User: The target is a TfoX/Sxy family protein from Undibacterium.

Target sequence: MATDISFVEFIVDQCRHAGAVRYKKMFGEYALYCDDRVVAFLCDNQFFLKPHPQLKAMLDSVNEAPPYPGAKNYYLLSDELDQPQQLVALIRQAATLFPATKPKVSKRANKSDSK

Starting minibinder: HEKYQELIRLMAESEEENQFLLSLVEKFRNEKEKGKFSSKEIERFKSFLERVLKNKKFSKELKERLFRFFWIEMAENEVFLEIFEEINKKLKKQ

Modelled complex:
């Protein structure tokens, strides 16, 4: 099944303080971004956090599940979605761990940054 | 459940391409190999997705299922994520 926009808006509301949170509809589901990094996929009204050992370490109990049969496992969040402080911490950390996804910006990849 | 293998076989134009696509998935699932894609592999994969996108035989929903599978499997790689974003934009226009 697809993901309802009402679920996506609930998630954004719970985690808006994590950073620059936004979403993009992708192939009937949603990608969740924080600070221009994809941190999670929202599929079938469920929250699939991108897997990383440092994120796994922040979870009391890890529910590893695929978004679709045969796909690789992500961390399926449930109780965490109702705990904004925990969710914000997870998403903020994920934004530091994963690469940026801004291919349209006219920055040179190998340029030494003077800033 | 191996429905994605049936989708790949349906949309590949030859057994050789089917095996190439399956090998990409296996390569990405291998921690030692998943960052080691040649520009030739990447362009061939992109060309496959574009061919599927343009194929009138496939419904929009069927194309979405295939693209979604690859997106979930491979989007942690920045280059592939860019490809999926482009494909998604074009699919929305259909």

All structures and binding effects discussed here are predicted, not measured.

The first candidate changes the binder by p.Glu73Lys/p.Leu91Pro. Glu73 touches target Ala71 and hydrogen-bonds to target Lys72's backbone, while Leu91 rests on target Phe27. Does this give the target a stronger partner than its parent, the starting design?

Model: No, a far weaker one is predicted. Neither new residue keeps steady contact, and the binder shifts. Lysine may be repelled by target Lys72, and proline probably disrupts the fifth helix, but their effects cannot be separated.

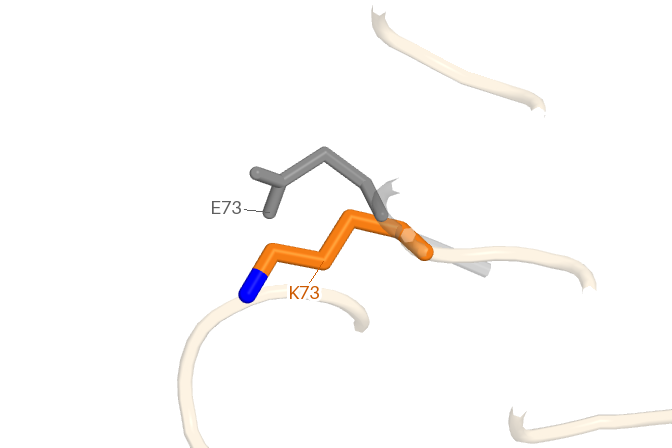
Close-up of p.Glu73Lys with the old binder laid onto the new pose, old side chain gray and new orange; target residues, otherwise blue, are too distant to draw. Here and below, any dashes link polar atoms that lie close in one sampled model; the text goes by what most predictions agree on, which may be fewer bonds.

User: Binder Asn88 touches target Met26 and Phe27 and hydrogen-bonds to the backbone of target Lys25 and Phe27. Lys89 has no lasting contact. What does p.Asn88Gln/p.Lys89Trp do to binding?

Model: Nothing notable; predicted binding holds steady, and the parent stays. Gln88 retains the packing and the bond to target Phe27, suggesting that a longer amide can serve. Trp89 finds no steady partner.

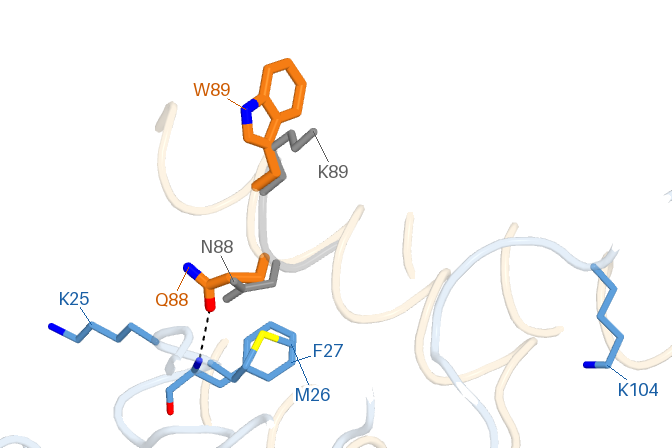
p.Asn88Gln/p.Lys89Trp with target Lys25, Met26, Phe27 and Lys104.

User: Binder Glu78 grazes target Pro99 and Ala100, and Asn88 bonds to the target backbone. Is complex formation favoured or disfavoured by p.Glu78Met/p.Asn88Ile?

Model: Disfavoured, according to the prediction. Met78 only brushes target Lys102. Ile88 still touches target Phe27, but its side chain cannot hydrogen-bond, which plausibly contributes to the loss.

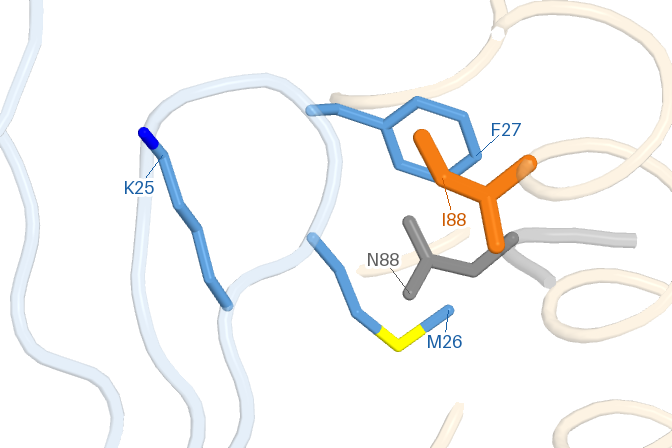
p.Asn88Ile with target Lys25, Met26 and Phe27.

User: Binder Arg68 packs against and hydrogen-bonds to target Phe27 and Tyr68, while Phe69 skims target Gly70. Is p.Arg68Gln/p.Phe69Thr a weaker or stronger partner?

Model: Apparently neither, in the model. Gln68 keeps the contacts with target Phe27, and Thr69 takes up target Tyr68. The binder shifts, gaining a salt bridge from Glu76 to target Lys50 but losing hydrogen bonds elsewhere, so the changes may cancel.

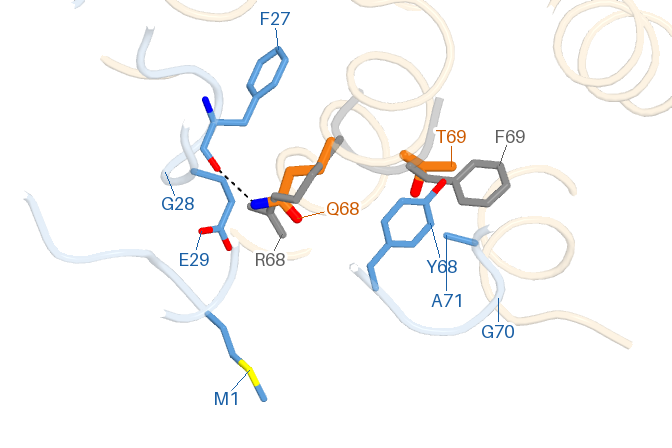
p.Arg68Gln/p.Phe69Thr with target residues including Phe27, Glu29, Tyr68 and Gly70.

User: Binder Arg68 spans target Phe27 and Tyr68. Ile72 sits against target Phe41 and Pro67, its backbone bonded to target Tyr74. Does p.Arg68Tyr/p.Ile72Leu improve on the parent?

Model: No, it is predicted to be equivalent. The binder's new tyrosine reaches target Met1, Glu29, Cys43 and Tyr68 and bonds to target Pro67's backbone, but leaves Phe27. Leu72 keeps the packing without the hydrogen bond. This looks like an even trade.

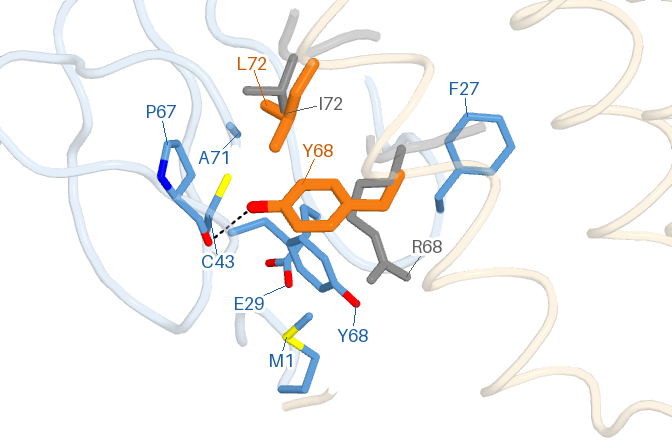
p.Arg68Tyr/p.Ile72Leu with target residues including Phe27, Glu29, Cys43, Pro67 and Tyr68.

User: Binder Arg68 and Asn88 both hydrogen-bond to target Phe27's backbone. What does p.Arg68Trp/p.Asn88Thr do to binding?

Model: It sharply weakens predicted binding. Trp68 spreads over target Phe27, Glu29, Cys43, Pro67 and Tyr68, while Thr88 touches only target Met26. Neither bonds to that backbone, which may be the cost, although crowding by the large ring is also possible.

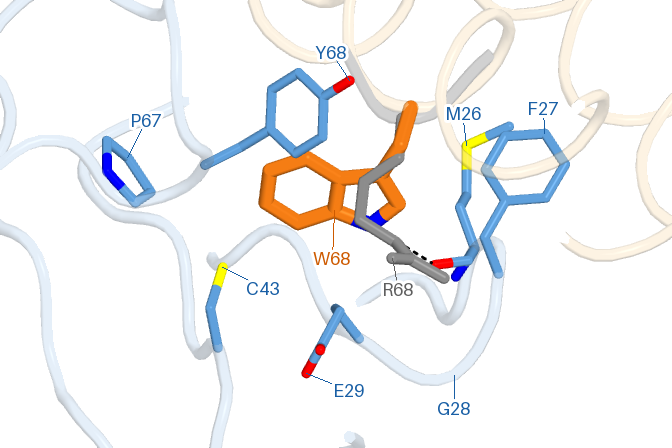
p.Arg68Trp with target residues including Phe27, Glu29, Cys43, Pro67 and Tyr68.

User: Binder Arg68 offers both packing and hydrogen bonds to target Phe27 and Tyr68. Is complex formation favoured or disfavoured by p.Arg68Leu alone?

Model: Favoured, the prediction says, and this becomes the parent. Leu68 gives up the hydrogen bonds and nestles against target Phe27, Glu29 and Tyr68. Binder Phe69 now meets target Tyr68 and Ala71, and Ala75's backbone bonds to target Lys50. A compact side chain between the aromatic rings may let the fourth helix seat better.

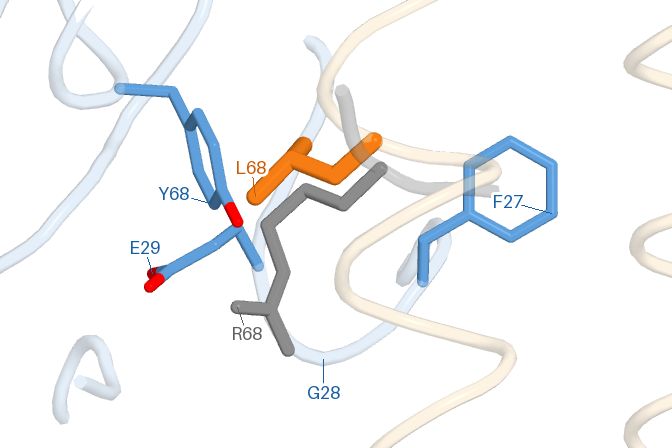
p.Arg68Leu with target Phe27, Gly28, Glu29 and Tyr68.

User: In this parent, Glu64 touches target Phe27, and Ile72 lies among target Phe41, Pro67, Tyr68 and Tyr74. Is p.Glu64Tyr/p.Ile72Phe a weaker or stronger partner?

Model: Weaker, it appears from the model. Tyr64 adds target Gly28 and Phe72 adds target Cys43, but binder Glu73 loses part of its hold on target Lys72. Perhaps the extra bulk unsettles neighbouring contacts.

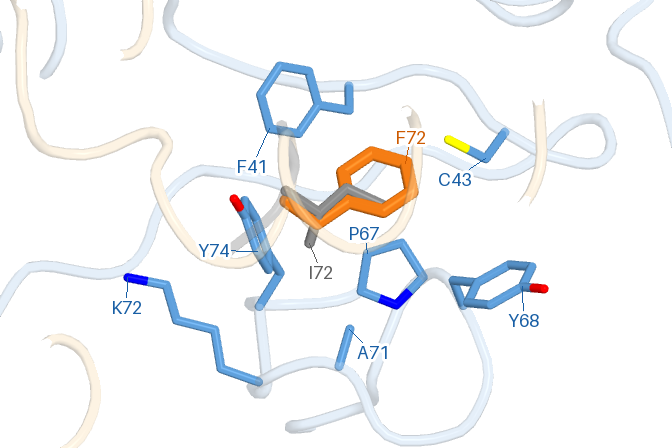
p.Ile72Phe with target residues including Phe41, Cys43, Pro67, Tyr68 and Tyr74.

User: Binder Leu68 contacts target Phe27, Glu29 and Tyr68, and Glu78 rests on target Pro99. Does p.Leu68Met/p.Glu78Gln give the target a stronger partner?

Model: No, a weaker one is expected. Met68 keeps the same neighbours, while Gln78 moves to target Lys102 and Pro103. The binder shifts, losing backbone bonds from positions 72 and 73. That may explain the decline, but either substitution could be responsible.

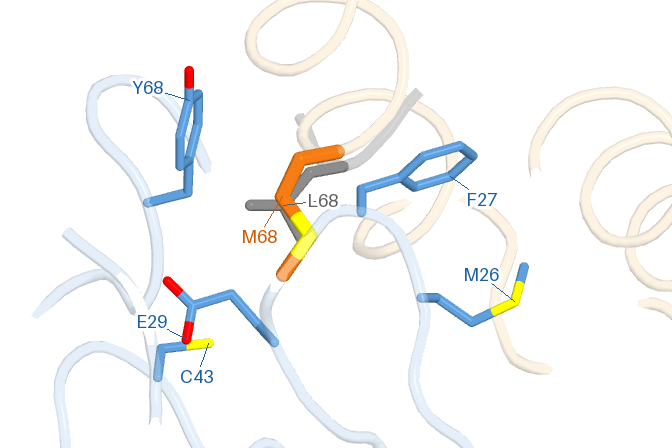
p.Leu68Met with target Met26, Phe27, Glu29, Cys43 and Tyr68.

User: Binder Glu73 lies against target Ala71 and Lys72, hydrogen-bonding to the latter through both side chain and backbone. What does p.Glu73Asp do to binding?

Model: It weakens binding in the prediction. Asp73 keeps only a bond to target Lys72's backbone. Since the charge is unchanged, glutamate's extra reach probably matters in this pose.

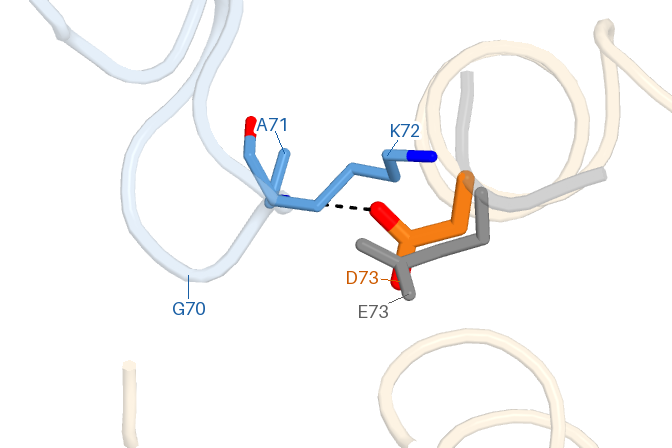
p.Glu73Asp with target Gly70, Ala71 and Lys72.

User: Binder Tyr4 touches target Gly70, and Arg65 leans on target Tyr68. Is complex formation favoured or disfavoured by p.Tyr4Phe/p.Arg65Gln?

Model: Disfavoured, as modelled. Gln65 touches target Met1 and hydrogen-bonds to target Tyr68, but Phe4 only grazes target Pro69 and Gly70. The binder shifts and loses backbone bonds to target Lys50 and Lys72, possibly outweighing the new contacts.

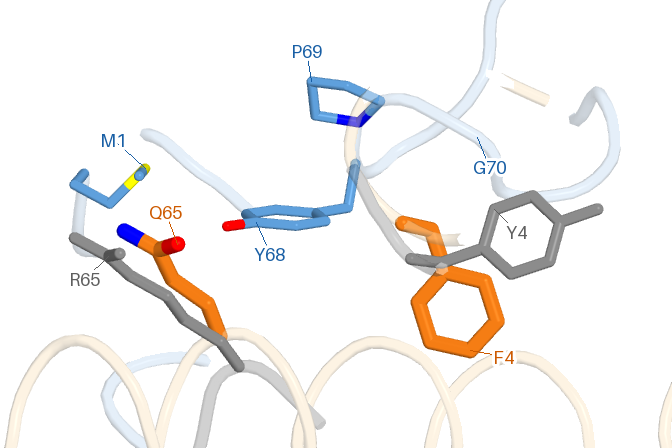
p.Tyr4Phe/p.Arg65Gln with target Met1, Tyr68, Pro69 and Gly70.

User: Binder Ile72 occupies the patch around target Phe41 and Pro67, and Asn88 bonds to the backbone of target Lys25 and Phe27. Is p.Ile72Leu/p.Asn88Phe a weaker or stronger partner?

Model: Much weaker, the prediction suggests. Leu72 stops packing against target Tyr68 and Tyr74. Phe88 covers target Lys25 through Phe27 without hydrogen bonds. Leucine at 72 was tolerated in an earlier pairing, so losing the amide at 88 is the likelier cause.

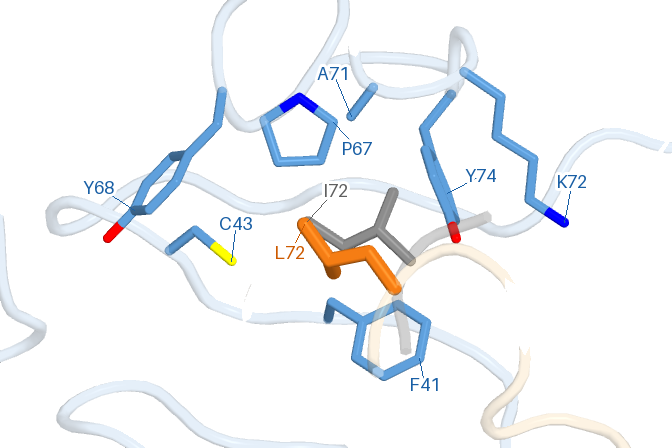
p.Ile72Leu with target residues including Phe41, Pro67, Tyr68 and Tyr74.

User: Binder Arg65 touches target Tyr68, and Glu76 forms a salt bridge with target Lys72. Does p.Arg65Ser/p.Glu76Lys make a stronger partner than the parent?

Model: No, it is computed to be weaker. Ser65 stays on target Tyr68 and adds a backbone bond, but Lys76 loses the salt bridge and merely brushes target Lys50. A positive charge probably suits these target lysines poorly.

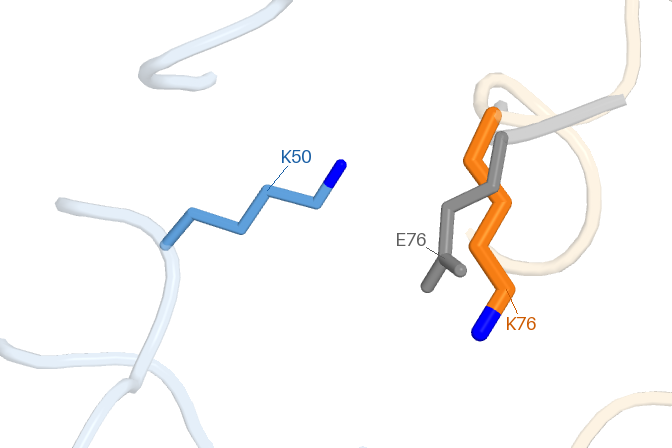
p.Glu76Lys with target Lys50, the old binder laid onto the new pose.

User: Binder Phe69 covers target Tyr68 and Ala71, and Phe84 meets target Phe27. What does p.Phe69Ser/p.Phe84Leu do to binding?

Model: It strengthens predicted binding, making this the new parent. Ser69 still touches target Tyr68, and Leu84 keeps target Phe27. The binder shifts, bringing its Lys3 and Tyr4 against target Tyr68 through Gly70, though some hydrogen bonds are lost. Smaller side chains may allow this seating, but neither substitution can take sole credit.

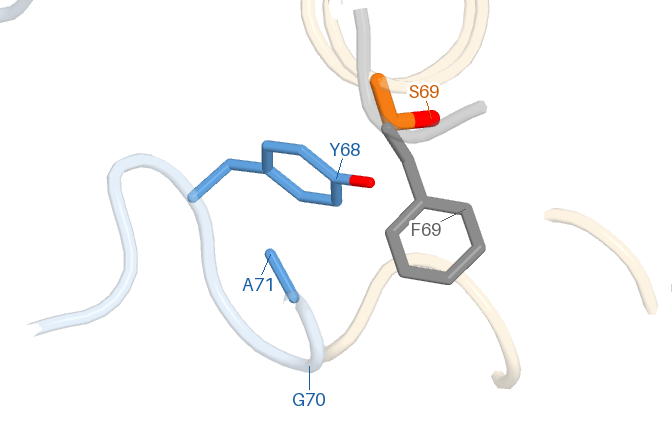
p.Phe69Ser with target Tyr68, Gly70 and Ala71.

User: Binder Leu68 now rests against target Glu29. Is complex formation favoured or disfavoured by p.Leu68Lys?

Model: Neither; predicted formation is unaffected, so leucine stays. Lys68 touches target Phe27 and forms a salt bridge with target Glu29, while binder Trp71 loses target Lys24. The cost of stripping water from the charges may offset their attraction.

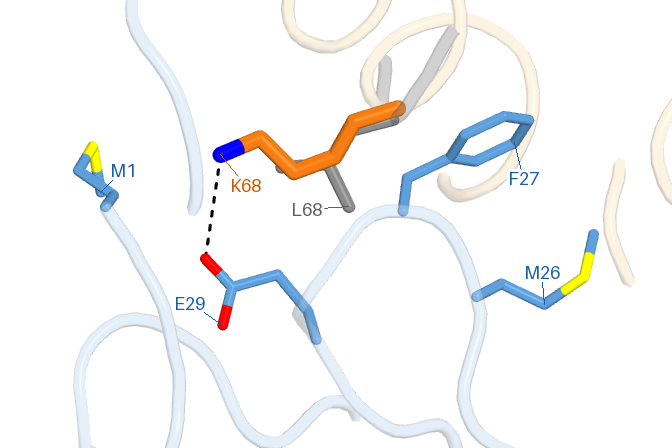
p.Leu68Lys with target Met1, Met26, Phe27 and Glu29.

User: Binder Glu64 only skims target Phe27, and Ala75 scarcely reaches target Val38, Phe41 and Thr101. Is p.Glu64Arg/p.Ala75Ile a weaker or stronger partner?

Model: Stronger, it appears from the prediction, and both substitutions carry forward. Arg64 lies against target Phe27, bonds to its backbone and forms a salt bridge with target Glu29. Ile75 packs against target Val38 and Phe41. Complementary charge and fuller hydrophobic packing could both contribute.

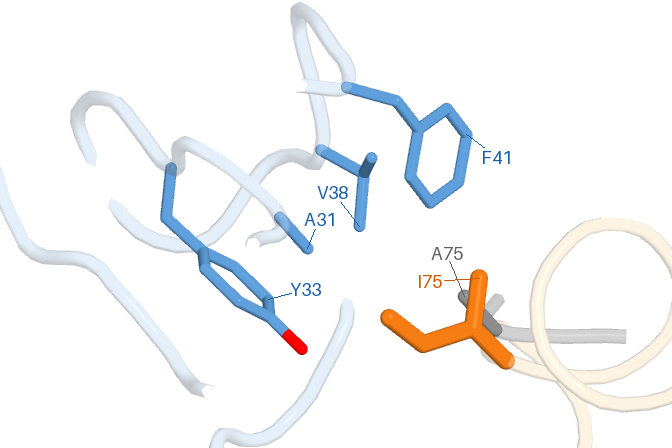
p.Ala75Ile with target Ala31, Tyr33, Val38 and Phe41.

User: Binder Leu81 grazes target Lys24, while Glu85 forms a salt bridge with that lysine and touches target Met26. Does p.Leu81Gln/p.Glu85Gln give the target a stronger partner?

Model: No, the model rates it equivalent, and the parent stays. Gln81 remains marginal, and Gln85 keeps target Met26 but loses the salt bridge, which therefore seems to contribute little.

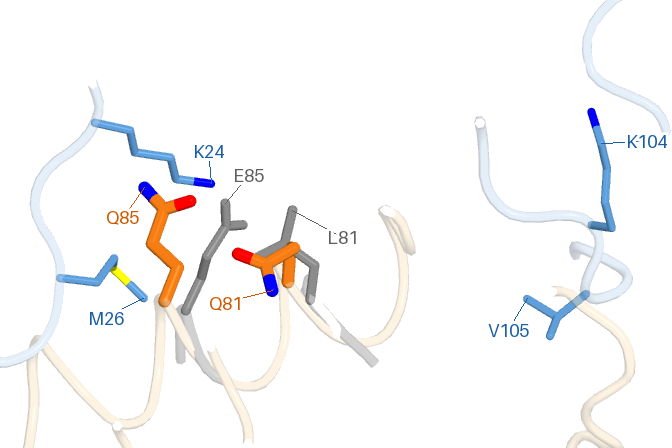
p.Leu81Gln/p.Glu85Gln with target Lys24, Met26, Lys104 and Val105.

User: Which design is best overall, and what does this target want from a binder?

Model: The best carries p.Glu64Arg/p.Arg68Leu/p.Phe69Ser/p.Ala75Ile/p.Phe84Leu. It is predicted to bind far better than the start, with a confidently modelled interface.

Final sequence: HEKYQELIRLMAESEEENQFLLSLVEKFRNEKEKGKFSSKEIERFKSFLERVLKNKKFSKELKRRLFLSFWIEMIENEVFLEILEEINKKLKKQ

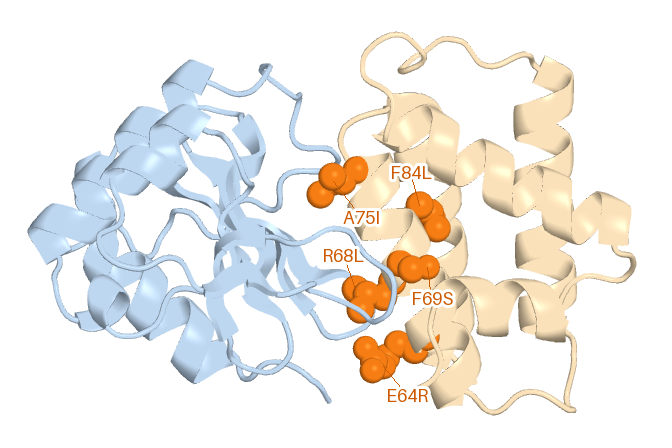
The whole final complex, target pale blue and binder pale orange, with side chains that differ from the start as orange spheres.

The predictions favour surrounding target Phe27 with hydrophobic side chains, here binder Phe67, Leu68, Leu84, Ile87 and Leu91. Binder Trp71, never substituted, spans target Met26, Phe27, Glu29 through Ala31, and Phe41. Branched aliphatic residues at binder 72 and 75 suit the patch around target Val38, Phe41 and Pro67. A small residue at binder 69 appears to suit target Tyr68, with binder Lys3, Tyr4 and Arg29 holding the same loop.

Among polar groups, they favour an amide at binder 88 for target Phe27's backbone, arginine at 64 for target Glu29, and glutamates at 73 and 76, which finally meet target Tyr68 and Lys50 respectively.

They argue against shortening binder Glu73. Less certainly, because these changes came in pairs, they discourage lysine at binder 73 or 76, proline at 91, very bulky rings at 68 or 72, and any loss of the amide at 88.